Engineer: The target is a translational machinery protein from Alphaproteobacteria.

Target sequence: MSGHFHAVVWIDHHEARVFHFSASEADTIVVHPKDPVRHIHHKANSIGSGHASEDQEFLQNVTNALADAGAILVTGPANEKNVLVNHIAQHAPALKAKIQGVETLGHPTDGEVLALARKFFWEDHQEPPRVS

Starting binder: MSEEELLKKVEEVLELVKKGYPREYRKLLDEIIKYLKLTKKELDEFKFSFSKYKYMVKGGNEKEAEKYAEEFIEFVLEVFRRKNQ

In silico complex, binder last:
């Protein structure tokens, strides 16, 4: 089978766990940064072009892992989820339109991420009535 | 409820999704779910089939939305026929 329509990602600055899933199945892709940021103090150079490209390569690899999804939930414990959303908005705006939510999750199991995502995609946003 | 009446309700849900009336279509969807007396597996499949349609409509992809509308209708009618045999 090709990809599943629904996807969720859990991302922090060490890894991203991307799940493409259905009601009963899930496929997992794990993405890591190539070189840990521990080398940033060796003057990978905030003024040089190389430093930003390592962070952007990680975010782009996560973006590529999400690219086939029809609807996306982004999760994570801290700011990296927001950095990913901004990267997607800048470099893959068609995919940005498929992001349906951004949720804070600290230290989840894979099962916890999937359960939250399955519930999220069934639920609608609650909006005020528009018909009087 | 007859099969024809069920189909009309399903089609009304799909139209309300297109019009962007989530309170209205959720209400009808809940009525359909209760009427069909779905098993847990069937309910999960129902939810995911509907969700594909909803998000394709939201994304403005009318051709893919129509594909998922047909799949959802077929799923609902198949379940109805099985439970009314």
């Amino acid at each position: 089978m090709s990809g599943h329509f629904h996807a969720v990602v859990w991302i922090d600055h060490h890894e991203a766990r991307v799940f493409h899933f259905s009601a009963s199945e899930a496929d997992t892709i794990v993405v890591h940064p190539k070189d840990p940021v521990r080398h940033i103090h060796h003057k990978a150079n905030s003024i040089g072009s190389g430093h930003a490209s390592e962070d952007q390569e990680f975010l782009q690899n996560v973006t590529n892992a999400l690219a086939d999804a029809g609807a996306i939930l982004v999760t994570g414990p801290a700011n990296e989820k927001n950095v990913l959303v901004n990267h997607i908005a800048q470099h893959a705006p068609a995919l940005k339109a498929k992001i349906q939510g951004v949720e804070t999750l600290g230290h989840p199991t894979d099962g916890e991420v999937l359960a939250l995502a399955r519930k999220f995609f069934w639920e609608d946003h609650q909006e005020p009535p528009r018909v009087s | 409820m007859s099969e024809e009446e069920l189909l009309k309700k399903v089609e009304e849900v799909l139209e309300l999704v297109k019009k962007g009336y989530p309170r209205e279509y959720r209400k009808l969807l809940d009525e359909i779910i209760k009427y069909l007396k779905l098993t847990k597996k069937e309910l999960d499949e129902f939810k995911f089939s509907f969700s594909k349609y909803k998000y394709m409509v939201k994304g403005g992809n009318e051709k893919e939305a129509e594909k998922y509308a047909e799949e959802f209708i077929e799923f609902v009618l198949e379940v109805f026929r099985r439970k009314n045999q």

Analyst: Every structure and binding effect here is computed, not measured.

Engineer: Does F48Y+Y68F make this binder stickier to the target?

Analyst: Yes, it's predicted to be stickier, and it becomes the working design. Binder Y48 gives up the target's F21 and R118 but gains packing against F5 and hydrogen bonds to the G3 and F5 backbone. Binder position 68 rests on target F5 either way. This trial can't apportion the credit.

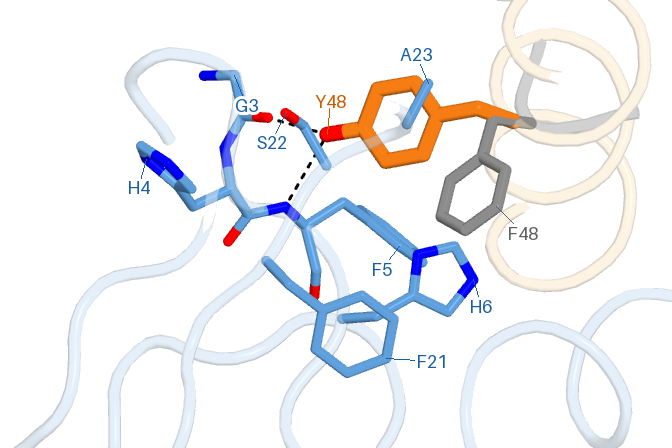
F48Y beside target G3, H4, F5, H6 and F21 to A23, with the old side chain gray, the new one orange and target residues blue. Only one of the repeated predictions is pictured each time, with dashes for its possible hydrogen bonds; some don't hold up in repeat predictions, and the text doesn't count them.

Engineer: Would Y48L+K58H hurt how it sticks?

Analyst: Yes, it's predicted to hurt badly, so both swaps are dropped. Leucine lacks the hydroxyl for bonding to the target backbone, and histidine may not reach target Q100 as binder K58 does. With no reliable bound structure, the cause is uncertain.

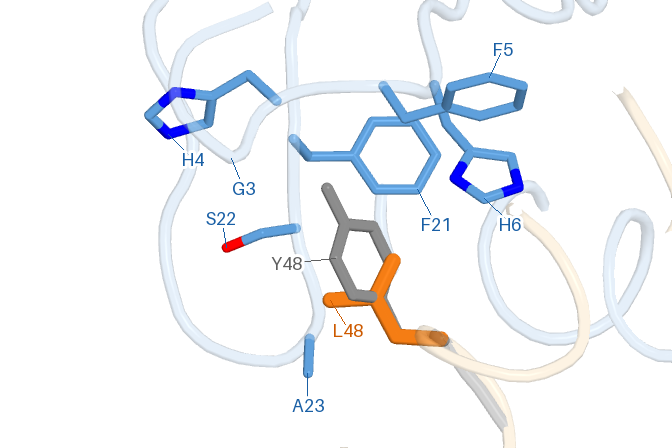
Y48L overlaid on the earlier pose, near target G3 to H6 and F21 to A23.

Engineer: Which way does I33E+F46I+K47F shift affinity?

Analyst: Downward; affinity likely drops sharply, and the working design stands. All three original residues lie against target W122. The variant can't be placed with confidence, but a charge at binder position 33 may spoil that tryptophan's greasy surroundings.

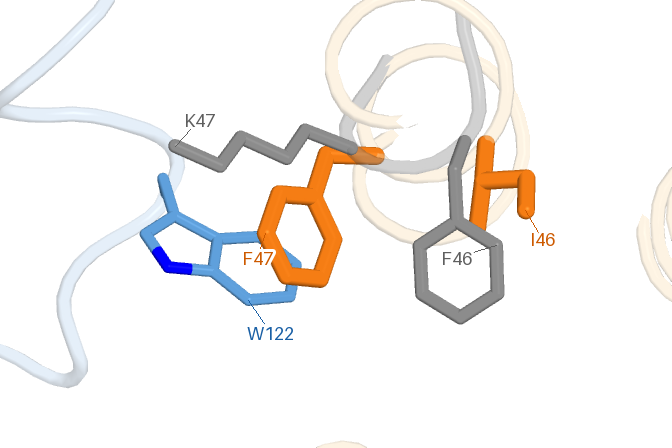
K47F and F46I overlaid on the earlier pose, near target W122.

Engineer: Will the target be bound less tightly after M56A?

Analyst: No, more tightly by prediction, so A56 stays. The methionine lies against target F5 and G70, while alanine only grazes F5. Binder Y48 also loses its packing on target F5, and binder Y55 a backbone hydrogen bond to target F121. These losses don't explain the gain.

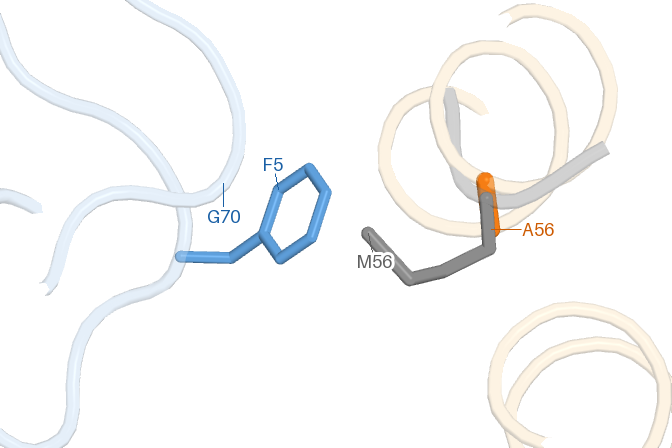
M56A beside target F5 and G70.

Engineer: Would you expect R26V+I33V+E45K to destabilise the complex?

Analyst: Yes, likely severely, so none is kept. Binder R26 lies against target W122, bonds to its backbone and forms a salt bridge with target D124. Valine's side chain can make neither polar link. However, binder I33 and E45 touch target W122 and A23 respectively, and no dependable structure emerges to separate the effects.

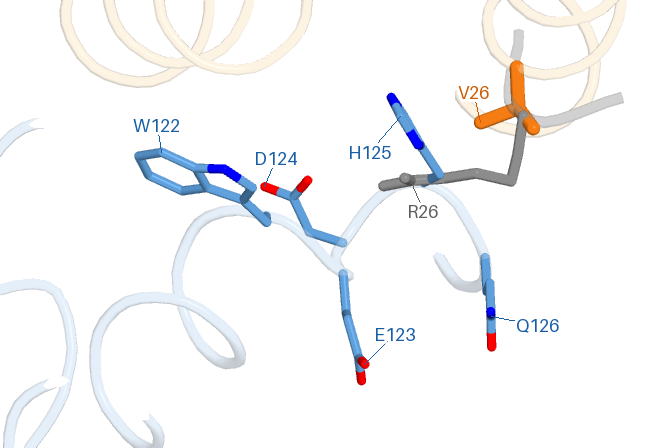
R26V beside target W122 to Q126.

Engineer: Does K47Q+Y55L+E64D make the binder stickier?

Analyst: No, it's predicted to be far less sticky, with no clear docking arrangement, and is set aside. Binder Y55 spans target F5, A71, Q100 and F121, a patch leucine may be too small to cover. Changing binder K47, against target W122, could also contribute.

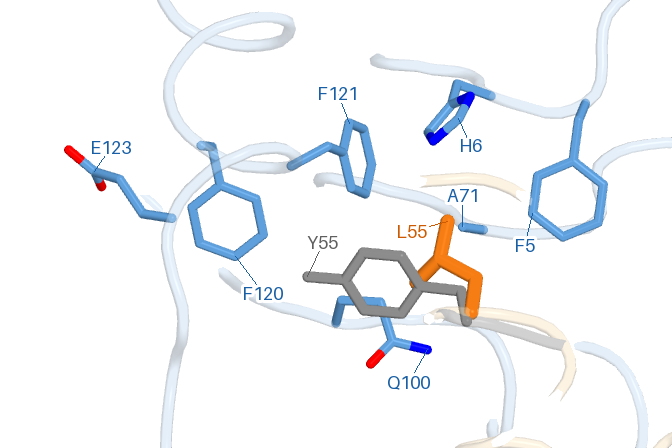
Y55L overlaid on the earlier pose, near target F5, A71, Q100 and F121.

Engineer: Would E64L+F75Y+F80Y hurt binding?

Analyst: No, it's expected to help, actually, and all three join the working design. Binder E64 only brushes target F5, whereas leucine settles against the ring. Binder positions 75 and 80 make no lasting target contact before or after. The new hydrophobic contact is a plausible cause, though it isn't isolated.

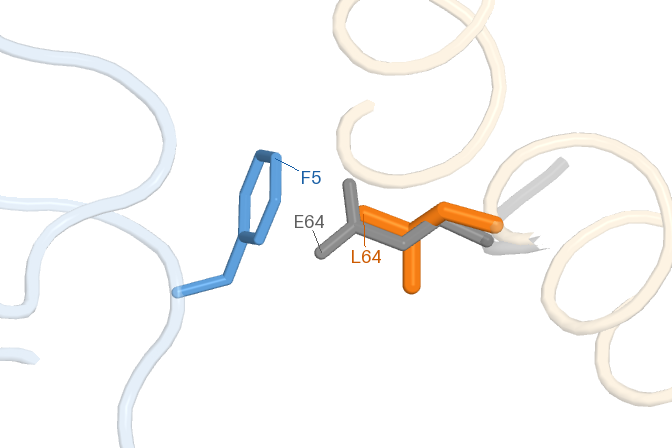
E64L beside target F5.

Engineer: Predict the direction in which I33M+K54T+A56F shifts affinity.

Analyst: Downward; affinity likely falls a long way, so nothing carries forward. Binder K54 bonds to the backbone of target F121, W122 and E123 and pairs with D124. Threonine is short and uncharged, and the added phenylalanine might crowd target F5. Both explanations are inferences, since the variant has no trustworthy placement.

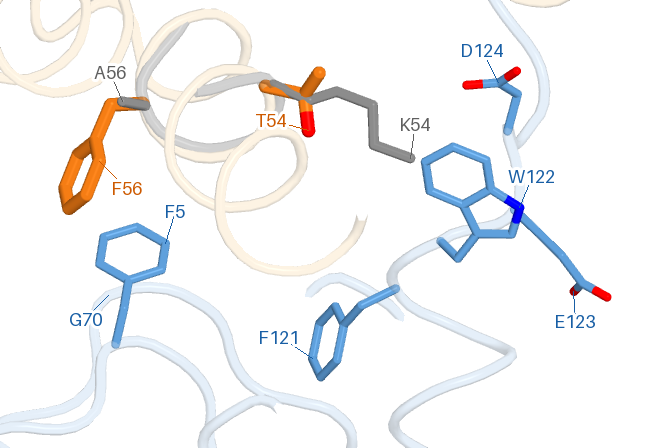
K54T and A56F overlaid on the earlier pose, near target F5, G70 and F121 to D124.

Engineer: Will the target be bound less tightly after Y48L alone?

Analyst: No, it's predicted to be bound more tightly, and L48 is adopted. Leucine loses the backbone bond to target F5, keeps H6, S22 and A23, and adds F21, a natural hydrophobic partner. Binder S51 and K52 gain packing on target F121 and H6 respectively, while binder E45 leaves target A23. This points to K58H as the trouble in the earlier pair, although the design has since changed elsewhere.

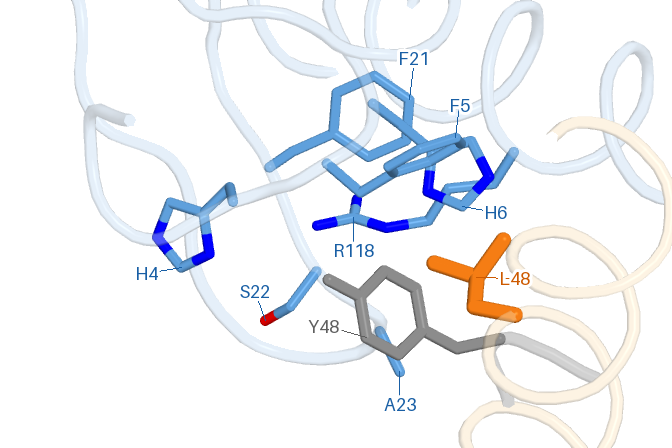
Y48L beside target F5, H6, F21 to A23 and R118.

Engineer: Would you expect S51G to destabilise the complex?

Analyst: Yes, it's likely much less stable, so serine remains. Binder S51 hydrogen-bonds to target H6 and the F121 backbone. No convincing complex is modelled with glycine, which removes the hydroxyl and may also loosen the binder's third helix.

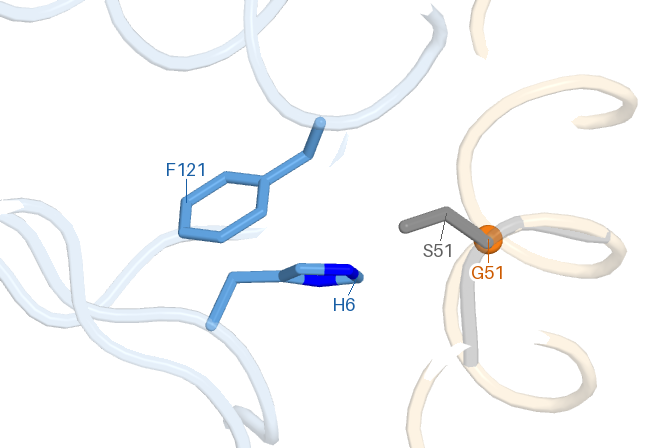
S51G overlaid on the earlier pose, near target H6 and F121.

Engineer: Does R26M make the binder stickier?

Analyst: No, far less sticky in the prediction, with its position on the target unresolved. R26 stays. Methionine is long and could pack, but it can't replace arginine's links to the target's W122 backbone and D124, which suggests that the charged, hydrogen-bonding tip matters.

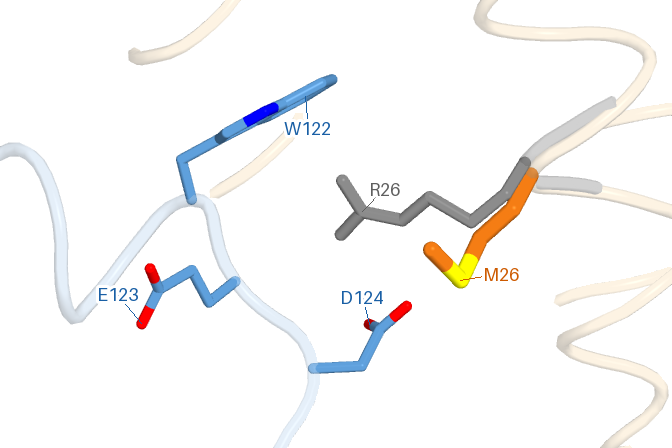
R26M overlaid on the earlier pose, near target W122, E123 and D124.

Engineer: Would L48Q hurt how it sticks?

Analyst: Yes, it's predicted to hurt a great deal, and leucine is retained. Glutamine bonds to the target's A23 backbone and touches S22 and W122, but leaves H6 and F21. The binder shifts, and its R26 and L29 come off target W122. A polar tip seems unable to hold it in register.

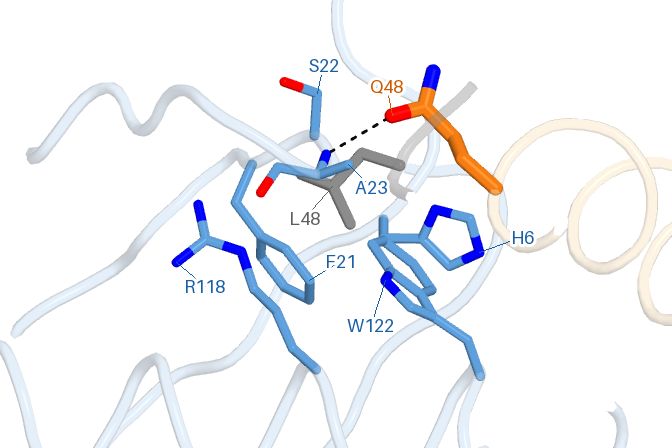
L48Q beside target H6, F21 to A23, R118 and W122.

Engineer: Which way does L48Y+F68Y move affinity?

Analyst: Downward, likely by a lot, so neither is kept. Binder Y48 misses target F21, and binder S51 loses its packing on target F121. Binder Y68 still meets target F5. Undoing the helpful leucine probably costs something, but these modest contact changes don't fully explain so large a drop.

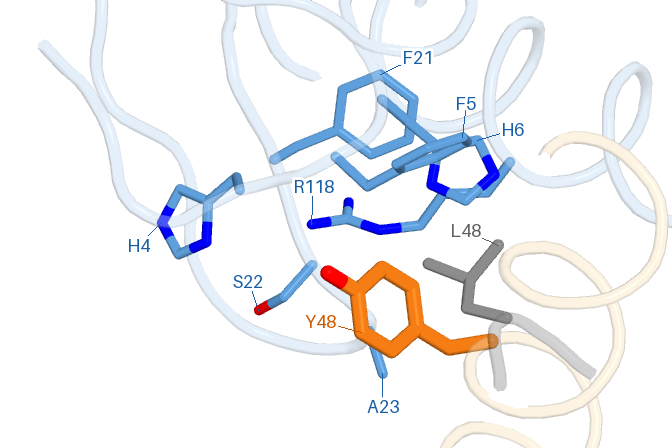
L48Y beside target F5, H6, F21 to A23 and R118.

Engineer: Will the target be bound less tightly after P22E+Y25K?

Analyst: No, about equally tightly by prediction, and the working design is unchanged. Binder K25 replaces tyrosine's hydrogen bond and packing at target D124 with a salt bridge, while binder E22 brings a negative charge near that same aspartate. The attraction and repulsion may cancel.

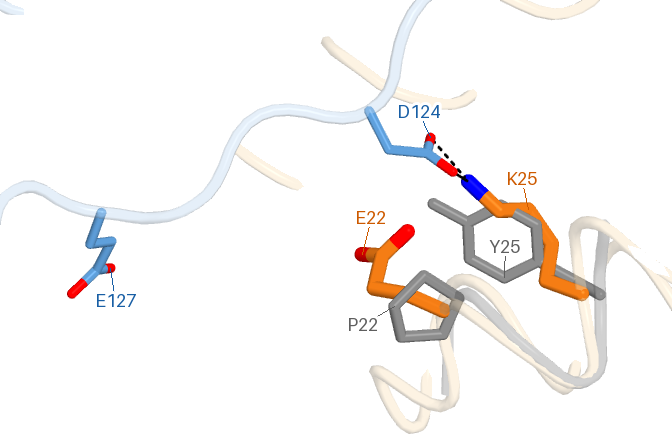
Y25K and P22E beside target D124 and E127.

Engineer: Would you expect L48A to destabilise the complex?

Analyst: Yes, it's likely strongly destabilised, so L48 remains. Alanine leaves target H6, F21, S22 and A23 for W122. The binder moves, losing the contacts from its Y25 to target D124 and the bond from its R26 to the target's W122 backbone. Alanine is presumably too small to fill leucine's place.

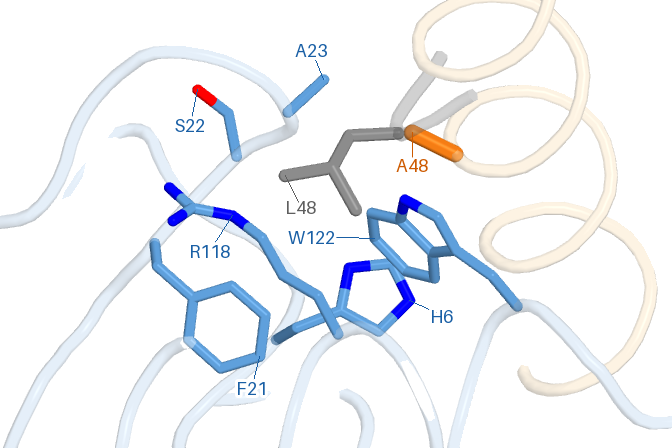
L48A beside target H6, F21 to A23, R118 and W122.

Engineer: Does P22I+K54E+F68Y make the binder stickier?

Analyst: No, it's expected to be much less sticky and is discarded. K54E puts a negative charge where lysine pairs with target D124, so repulsion is plausible. Binder P22 only skims that aspartate, and binder F68 rests on target F5. Without a credible bound structure or separate trials, no single swap takes the blame.

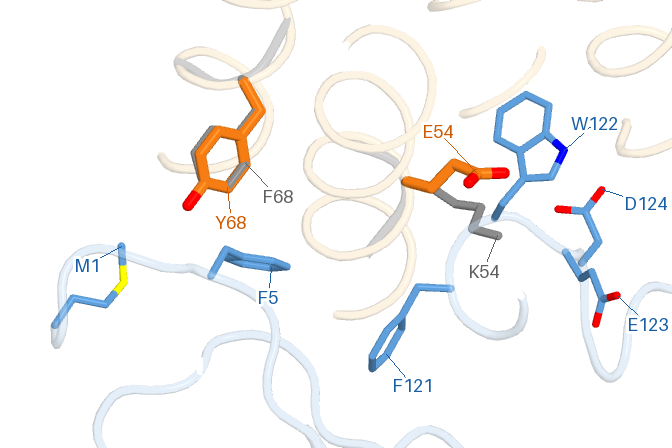
K54E and F68Y overlaid on the earlier pose, near target M1, F5 and F121 to D124.

Engineer: Which design comes out best overall?

Analyst: The one carrying F48L+M56A+E64L+Y68F+F75Y+F80Y relative to the start. It is predicted to bind far better, with a confidently modelled interface.

Final sequence: MSEEELLKKVEEVLELVKKGYPREYRKLLDEIIKYLKLTKKELDEFKLSFSKYKYAVKGGNEKLAEKFAEEFIEYVLEVYRRKNQ

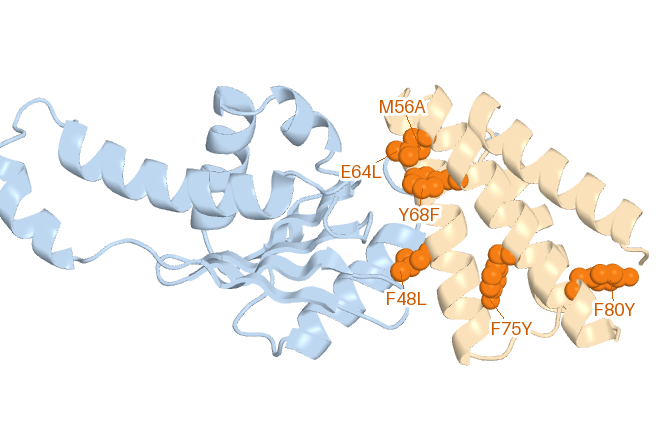
The whole final complex, with the target pale blue, the binder pale orange and side chains that differ from the start as orange spheres.

Engineer: What does this target want from a binder?

Analyst: The predictions favor a medium-sized hydrophobic side chain at binder position 48, against target H6 and F21 to A23, where leucine outperforms tyrosine, glutamine and alanine. They favor serine at binder 51, bonding to target H6 and F121, and arginine at binder 26, engaging target W122 and D124. Single swaps support all three, as well as alanine over methionine at binder 56.

Less directly, combined swaps and contacts favor binder lysines at 54 and 58, facing target D124 and Q100, and a broad aromatic at 55. They also favor nonpolar packing from binder L64 and F68 on target F5, and from binder L29, I33, F50 and the stem of K47 on target W122. Avoid shrinking binder position 48 or making it polar, stripping the hydroxyl from 51, or removing the positive charges at 26 and 54.